# Tuning a minibinder against a Chitinimonas Fe2OG dioxygenase domain

The target is an Fe2OG dioxygenase domain-containing protein from Chitinimonas, possibly just one domain of it: MPIGFRAGRQQTGYQTFTFLHVKWPTWLGSRLLGFDGHLIFYPAGSHIPPHIDQVANGCHYRINLVLWQPARGGEFVCHDVQGRPCWSLGRRLFFFRPDQMTHSISRCESRRLVLSLGWALRDR

The starting binder has 90 residues: LLEYYRKFQDIAQNPRKYKDKRELERILREIYEGIRREYKRMSPERLRNYGKLIEHYKYYMEDYIKKMAKYNPDAAKLLAKYYRRIFDEQ

Predicted complex (target, then binder):
């Protein structure tokens, strides 16, 4: 399985390192489609505008653990269509549906580092 | 509500998609009027639930409109008009 660094550059400046990306074979008999892991680095000045991640199929889930949070900026905001926030524990752990919930990160005034683990399940 | 803000952002992010100024203004007016209808329908409590996300949309929309002014100044002017209506004139 290829492992690649890439600079995830939109004019926003953040970068990703994918350390895990697995497609789960359907013959194993589970709803699991796959799972991934990223380390996401936000240098000062980087941000992510409000968006929903576009997906081809399945239900997508993500856990983000903030390893380093700036003193100012870098606020993760994630809401469903009814305006309800995603599940969180403090300002460091978030569980959400990136395919259904609008999420964004305000401009980071200093660096931010996130461990992100995601998985996808087959639609019922 | 969020679908209107998302559509407004999509227009600002994709200047080459909207070459017809009259069509662009029609779409922007529909977005503005849709937001107004949603604000009328929703309780103040429910509207407050969206507050931080709307603040994020406002912040980024300003930047997108400035960038668009370089590539499509007519569209940028129209977007700035509707930015003011959507975020500033309540």
């Amino acid at each position: 399985m290829p492992i690649g660094f890439r600079a995830g550059r939109q004019q926003t400046g953040y970068q990703t390192f994918t350390f895990l990306h697995v497609k789960w074979p359907t013959w194993l008999g589970s709803r699991l489609l796959g799972f991934d892991g990223h380390l996401i680095f936000y240098p000062a000045g980087s941000h992510i505008p409000p968006h929903i991640d576009q997906v081809a199929n399945g239900c997508h889930y993500r856990i983000n653990l903030v390893l380093w949070q700036p003193a100012r900026g870098g606020e993760f905001v994630c809401h469903d269509v009814q305006g309800r926030p995603c599940w969180s524990l403090g300002r460091r752990l978030f569980f959400f549906r990136p395919d259904q919930m609008t999420h964004s990160i305000s401009r980071c005034e200093s660096r931010r580092l996130v461990l992100s683990l995601g998985w996808a399940l087959r639609d019922r | 509500l969020l679908e209107y803000y998302r559509k407004f952002q999509d227009i600002a992010q994709n200047p080459r998609k909207y070459k017809d100024k009259r069509e662009l203004e029609r779409i922007l007016r529909e977005i503005y009027e849709g937001i107004r209808r949603e604000y009328k329908r929703m309780s103040p409590e429910r509207l407050r639930n969206y507050g931080k996300l709307i603040e994020h949309y406002k912040y980024y929309m300003e930047d997108y409109i400035k960038k668009m002014a370089k590539y499509n100044p007519d569209a940028a002017k129209l977007l700035a008009k509707y930015y003011r209506r959507i975020f500033d004139e309540q």

The target site combines strand residues, including Glu75, Val77, His79, Thr102 and Ser104 to Ser106, with loops bearing His47, Pro49, Pro50, Val81 to Gly83 and Arg107. The binder meets it mainly with helix 3, joined by Gln9 from helix 1.

All structures and binding effects here are computed by a predictive model, not measured. Each step makes one mutation in the best design so far and is judged against that design.

## L53H

What happens when histidine replaces the binder's Leu53, in helix 3?

Predicted binding is weaker. Leucine lies against the target's Pro50, Val77, His79 and Thr102, while the histidine variant cannot be placed with confidence. A rigid, polar ring may fit poorly among these neighbours. Leu53 stays.

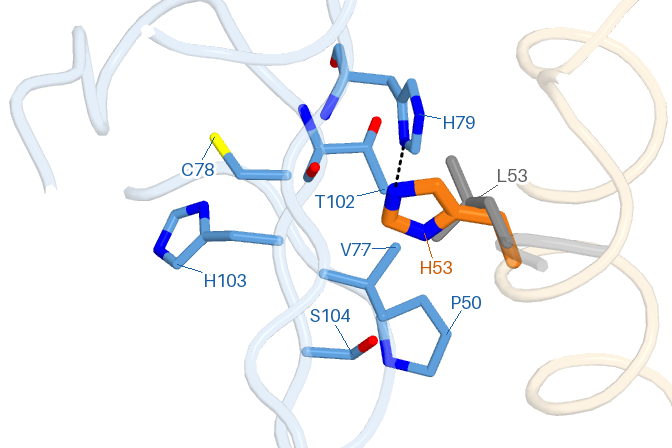
L53H near the target's Pro50, Val77, His79 and Thr102, with the old side chain gray, the new one orange and target residues blue. These views use one predicted model apiece and draw its polar contacts as dashes; the text follows the consensus of the predictions, so the two can differ.

## K52L

How does leucine fare in place of the binder's Lys52, next door in the helix?

The mutation is predicted to be deleterious. Lysine forms a salt bridge with the target's Glu75 and rests against Val77. Leucine offers a hydrophobic surface but no charge, and the model finds no reliable binding arrangement. Losing the charge pair is a plausible cause, and the mutation is dropped.

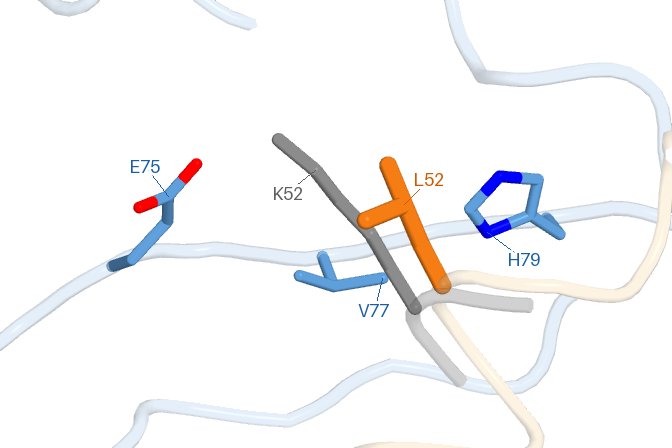
K52L beside the target's Glu75, Val77 and His79.

## K52S

What about a small polar residue at the same binder position?

The predicted effect is negative here too, again with an uncertain placement. Serine is uncharged and probably too short to reach the target's Glu75 or cover Val77. Together, the two substitutions suggest that lysine supplies both reach and positive charge, so it remains.

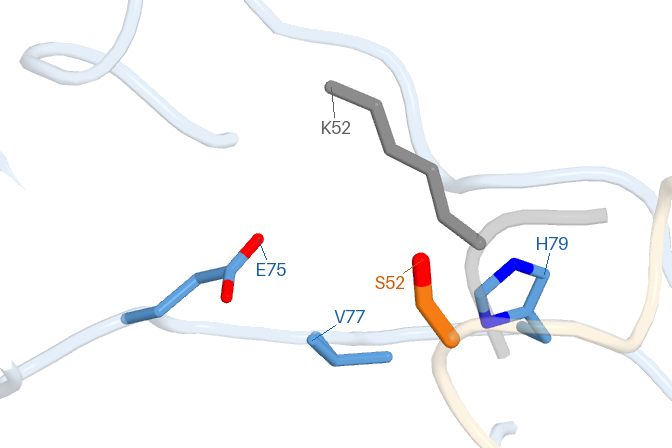
K52S with the target's Glu75, Val77 and His79.

## Y59V

Farther along helix 3, what follows from changing the binder's Tyr59 to valine?

This is predicted to be neutral. Tyrosine hydrogen-bonds to the target's Arg107, whereas valine makes no lasting contact. Elsewhere, the binder's Tyr60 gains a hydrogen bond to the backbone of the target's Ile48, and the binder's Tyr64 leaves the target's Pro49. These changes may roughly cancel. With no advantage to valine, Tyr59 is retained.

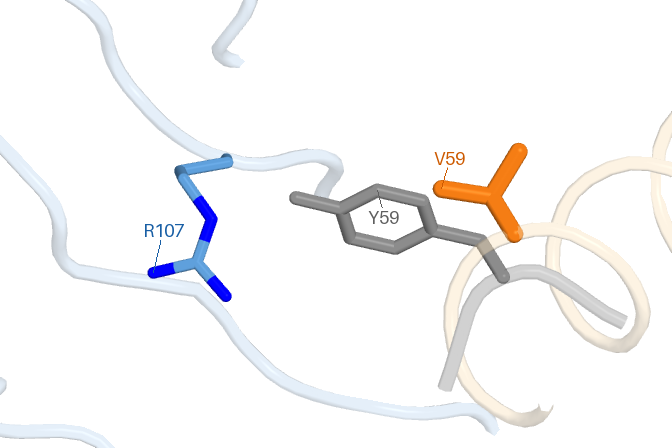
Y59V next to the target's Arg107.

## Y60S

How does the design respond when the binder's Tyr60, also in helix 3, becomes serine?

Predicted binding is stronger. Tyrosine spreads over the target's His47, Ile48, Pro49 and Pro50 and hydrogen-bonds to the Ile105 backbone. Serine only grazes the two prolines, and the binder's Tyr59 also loses its bond to the target's Arg107.

The contacts do not explain the gain. Perhaps the large ring keeps the helix from settling comfortably against this loop. Y60S is carried forward.

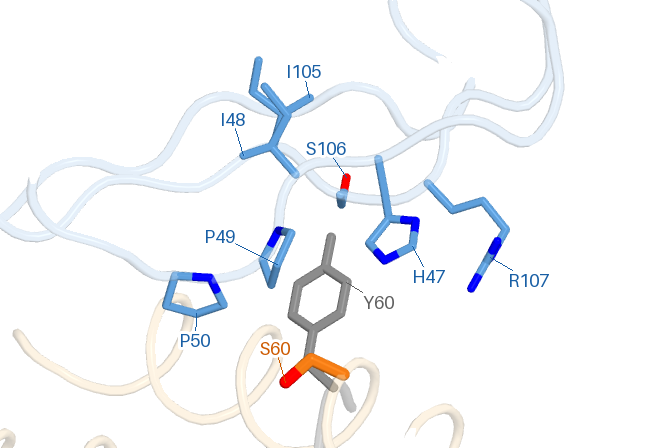
Y60S among the target's His47, Ile48, Pro49, Pro50 and Ile105.

## N49Q

Does it matter if the binder's Asn49, early in helix 3, is lengthened to glutamine?

Predicted binding is essentially unchanged. Both residues touch the target's Gly83 and use their backbone to hydrogen-bond with His79. A backbone bond need not depend on side-chain length, which probably explains the tolerance. The design keeps asparagine.

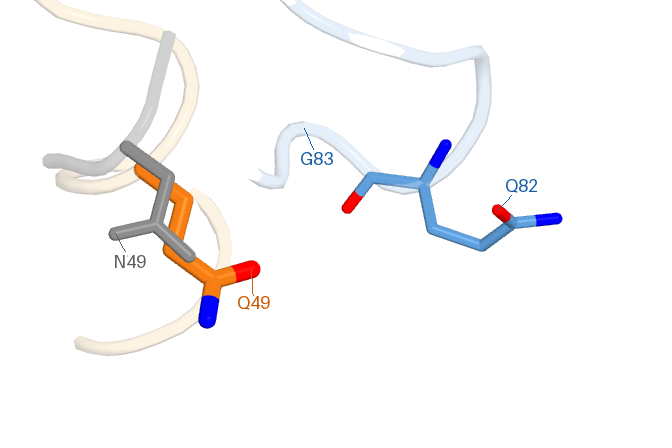
N49Q near the target's Gln82 and Gly83.

## Q9D

Over in helix 1, what does aspartate do in place of the binder's Gln9?

The predicted effect is strongly negative. Glutamine hydrogen-bonds to the backbone of the target's Pro50, and with aspartate the complex is no longer modelled confidently. Proline has no backbone NH, so its carbonyl needs a donor. Glutamine's amide can donate, but the shorter, negatively charged aspartate normally cannot. That mismatch is the likely problem, and Gln9 stays.

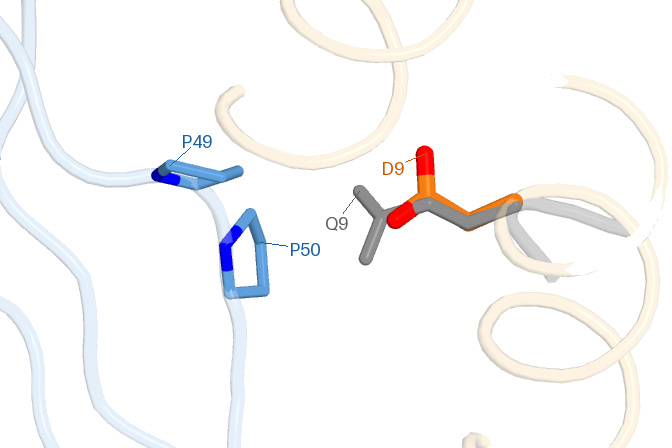
Q9D, laid onto the earlier design's pose, beside the target's Pro49 and Pro50.

## Y18M

What comes of swapping Tyr18, in a binder loop, for methionine?

The swap is predicted to be neutral. Neither the aromatic ring nor the flexible methionine holds a persistent contact with the target, so the interface probably has little to gain or lose. The mutation is not adopted.

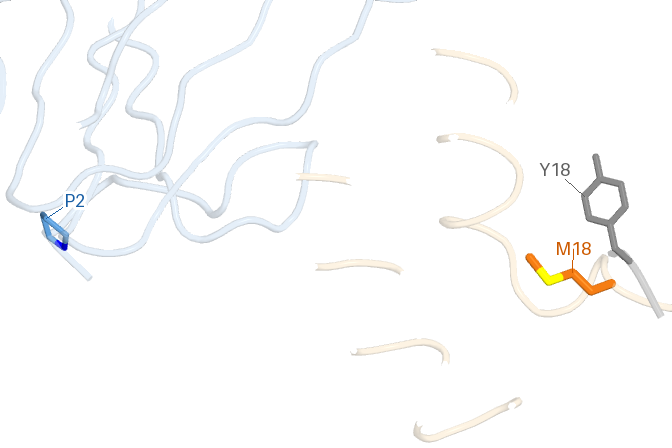
Y18M shown with the target's Pro2.

## Y57L

Back in helix 3, how does leucine compare with the binder's Tyr57?

Predicted binding is much weaker. Tyrosine sits against the target's Pro50, while the leucine variant has no dependable position on the target. Aromatic faces pair well with proline rings, and a branched aliphatic group may be a poor substitute despite being hydrophobic. Tyr57 is kept.

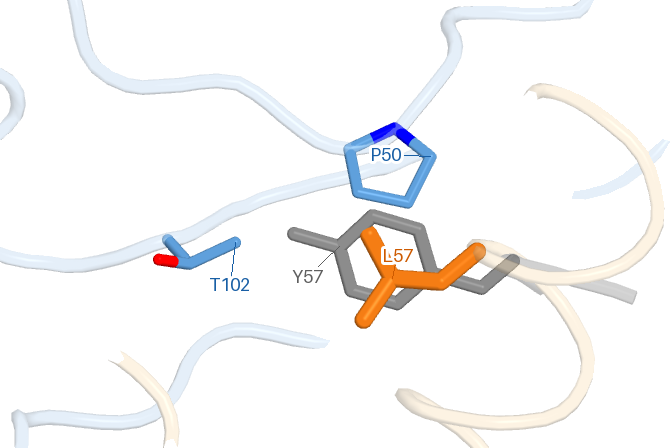
Y57L by the target's Pro50 and Thr102.

## D63N

What is the effect of turning the binder's Asp63, late in helix 3, into asparagine?

It is predicted to be beneficial. The mutation removes a negative charge while preserving size, and both residues only brush the target's His47. The visible difference is at the binder's Tyr59, which now lies against the target's His47 and Arg107. The benefit may therefore be indirect, with the neutral amide letting its neighbour settle. D63N joins Y60S.

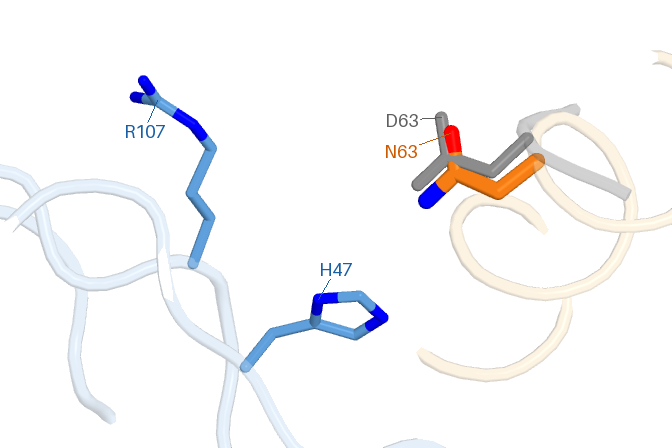
D63N near the target's His47 and Arg107.

## L53T

Returning to the binder's Leu53, what does threonine do there?

The predicted effect is positive. Threonine gives up leucine's contacts with the target's Val77 and Thr102, but still touches Pro50 and His79 and adds a hydrogen bond to His79. The binder's Tyr50 also comes to rest on that histidine.

Since histidine at position 53 is predicted to be deleterious, polarity alone seems insufficient. A compact side chain with a well-placed hydroxyl appears to suit this spot. L53T enters the best design so far.

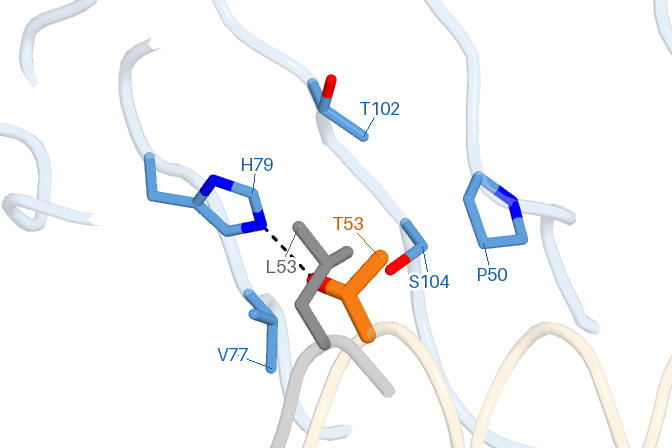
L53T with the target's Pro50, Val77, His79 and Thr102.

## Y59W

How does tryptophan perform in place of the binder's Tyr59?

Predicted binding weakens. By now, tyrosine both lies against the target's His47 and Arg107 and hydrogen-bonds to Arg107. Tryptophan preserves the packing but not the bond.

Valine also lacks that bond yet is predicted to be neutral in the starting design. The bond may matter more in the present setting, or tryptophan's bulk may carry its own cost. Tyr59 remains.

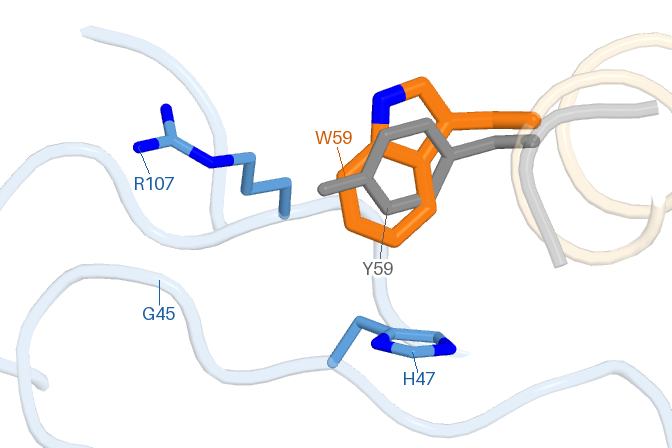
Y59W beside the target's Gly45, His47 and Arg107.

## R46D

What happens when aspartate reverses the charge of the binder's Arg46, early in helix 3?

The reversal is predicted to be deleterious. Arginine makes only glancing contact with the target's Val81 and Gln82, and aspartate makes none that persists. So small a loss hardly explains the result, though longer-range electrostatics or a less stable helix could contribute. Arginine stays.

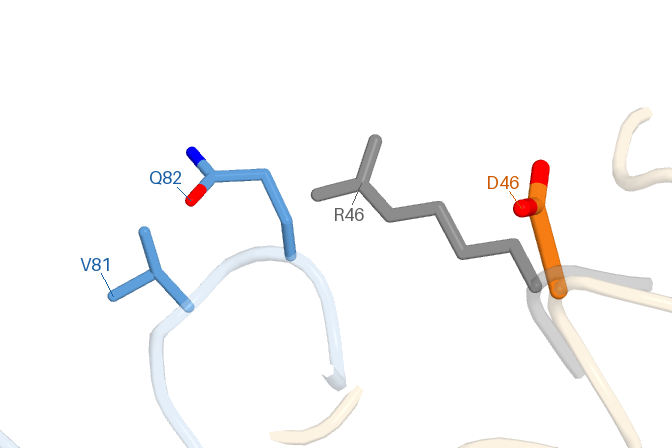
R46D near the target's Val81 and Gln82.

## H56N

In the middle of helix 3, what results from replacing the binder's His56 with asparagine?

Predicted binding becomes stronger. Histidine at this stage touches the target's Pro50, Val77, Ser104, Ile105 and Ser106, with a hydrogen bond to Ser104. Asparagine lets go of Val77 and Ile105 but keeps the rest, including the bond. The smaller amide may provide the same polar link with less crowding. H56N is added to Y60S + D63N + L53T.

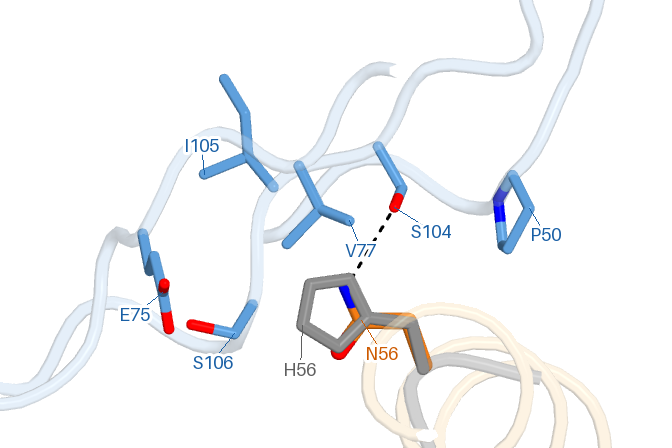
H56N among the target's Pro50, Val77, Ser104, Ile105 and Ser106.

## T53V

How does valine, nearly the same shape, compare with the binder's Thr53?

The mutation is predicted to be highly deleterious. With a methyl in place of the hydroxyl, the residue touches only the target's Pro50, losing both its packing and its hydrogen bond with His79. The binder's Tyr50 leaves that histidine too, and its Asn49 leaves the target's Gly83. New hydrogen bonds, from the binder's Asn49 backbone to the target's His79 and from its Tyr50 to the target's Gln82 backbone, do not compensate.

This comparison points to the hydroxyl as threonine's key feature. Leucine presumably manages without one by reaching farther, which valine cannot do. Thr53 is retained.

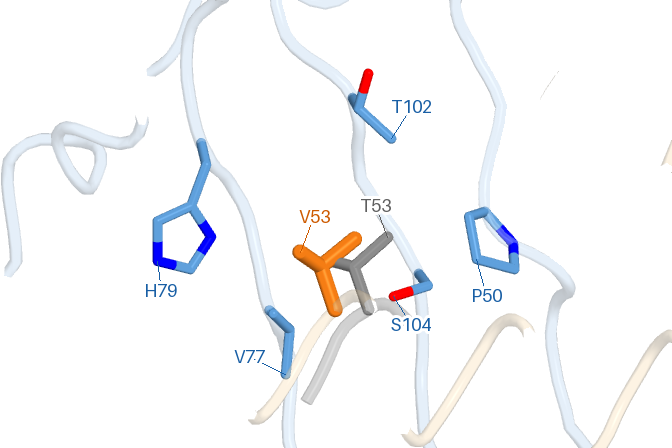
T53V with the target's Pro50, Val77, His79 and Thr102.

## Y57N

What does asparagine bring in place of the binder's Tyr57?

The predicted effect is large and negative. Tyrosine covers the target's Pro50, but the asparagine variant yields no trustworthy complex. Both a hydrophobic and a polar replacement thus fare badly, suggesting that the broad aromatic ring matters, whether against the proline or in supporting the binder's own structure. Tyrosine stays.

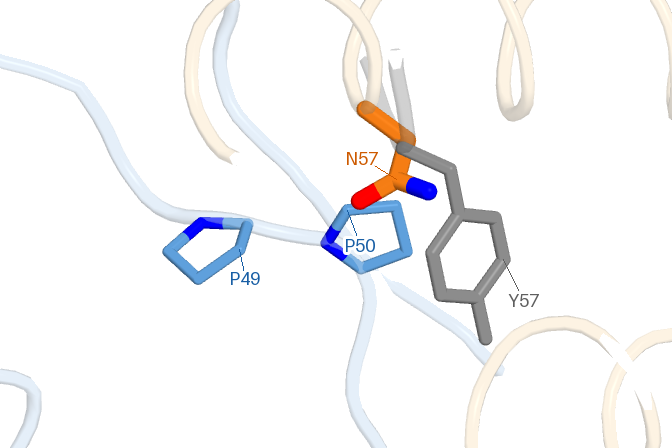
Y57N beside the target's Pro49 and Pro50.

## The resulting design

The best design overall carries L53T + H56N + Y60S + D63N: LLEYYRKFQDIAQNPRKYKDKRELERILREIYEGIRREYKRMSPERLRNYGKTIENYKYSMENYIKKMAKYNPDAAKLLAKYYRRIFDEQ

Its predicted binding is much stronger than that of the starting design, and its interface is modelled with confidence.

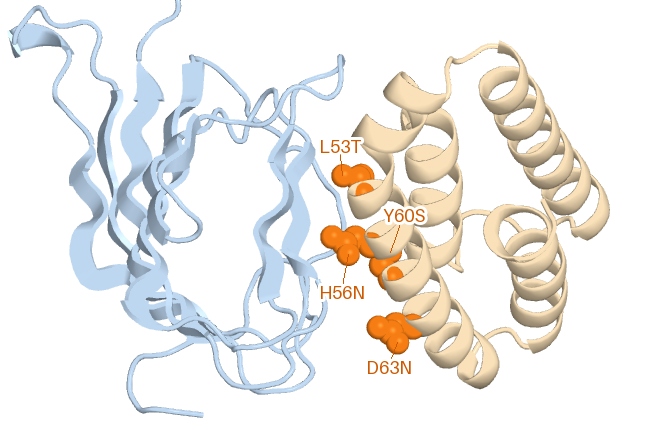
The whole final complex, with the target pale blue, the binder pale orange and the side chains that differ from the start as orange spheres.

## What this target wants from a binder

Around the target's Pro50, the predictions favor a hydrogen-bond donor at binder position 9, as glutamine provides, and an aromatic ring at 57, as tyrosine does. Along the target's strands, they favor Lys52 to pair with Glu75, Thr53 to bond with His79 and Asn56 to bond with Ser104.

Toward the target's His47, Pro49 and Arg107, they favor the binder's small Ser60 and uncharged Asn63, with Tyr59 preferred over tryptophan. The binder's Tyr50 and Tyr64 also contact the target but are untested, while positions 18 and 49 each tolerate the one substitution tried.

The predictions argue against aspartate at binder positions 9 and 46, leucine or serine at 52, histidine or valine at 53, and leucine or asparagine at 57. More contact is not automatically better: at 53, 56 and 60, they favor smaller polar side chains that touch less of the target.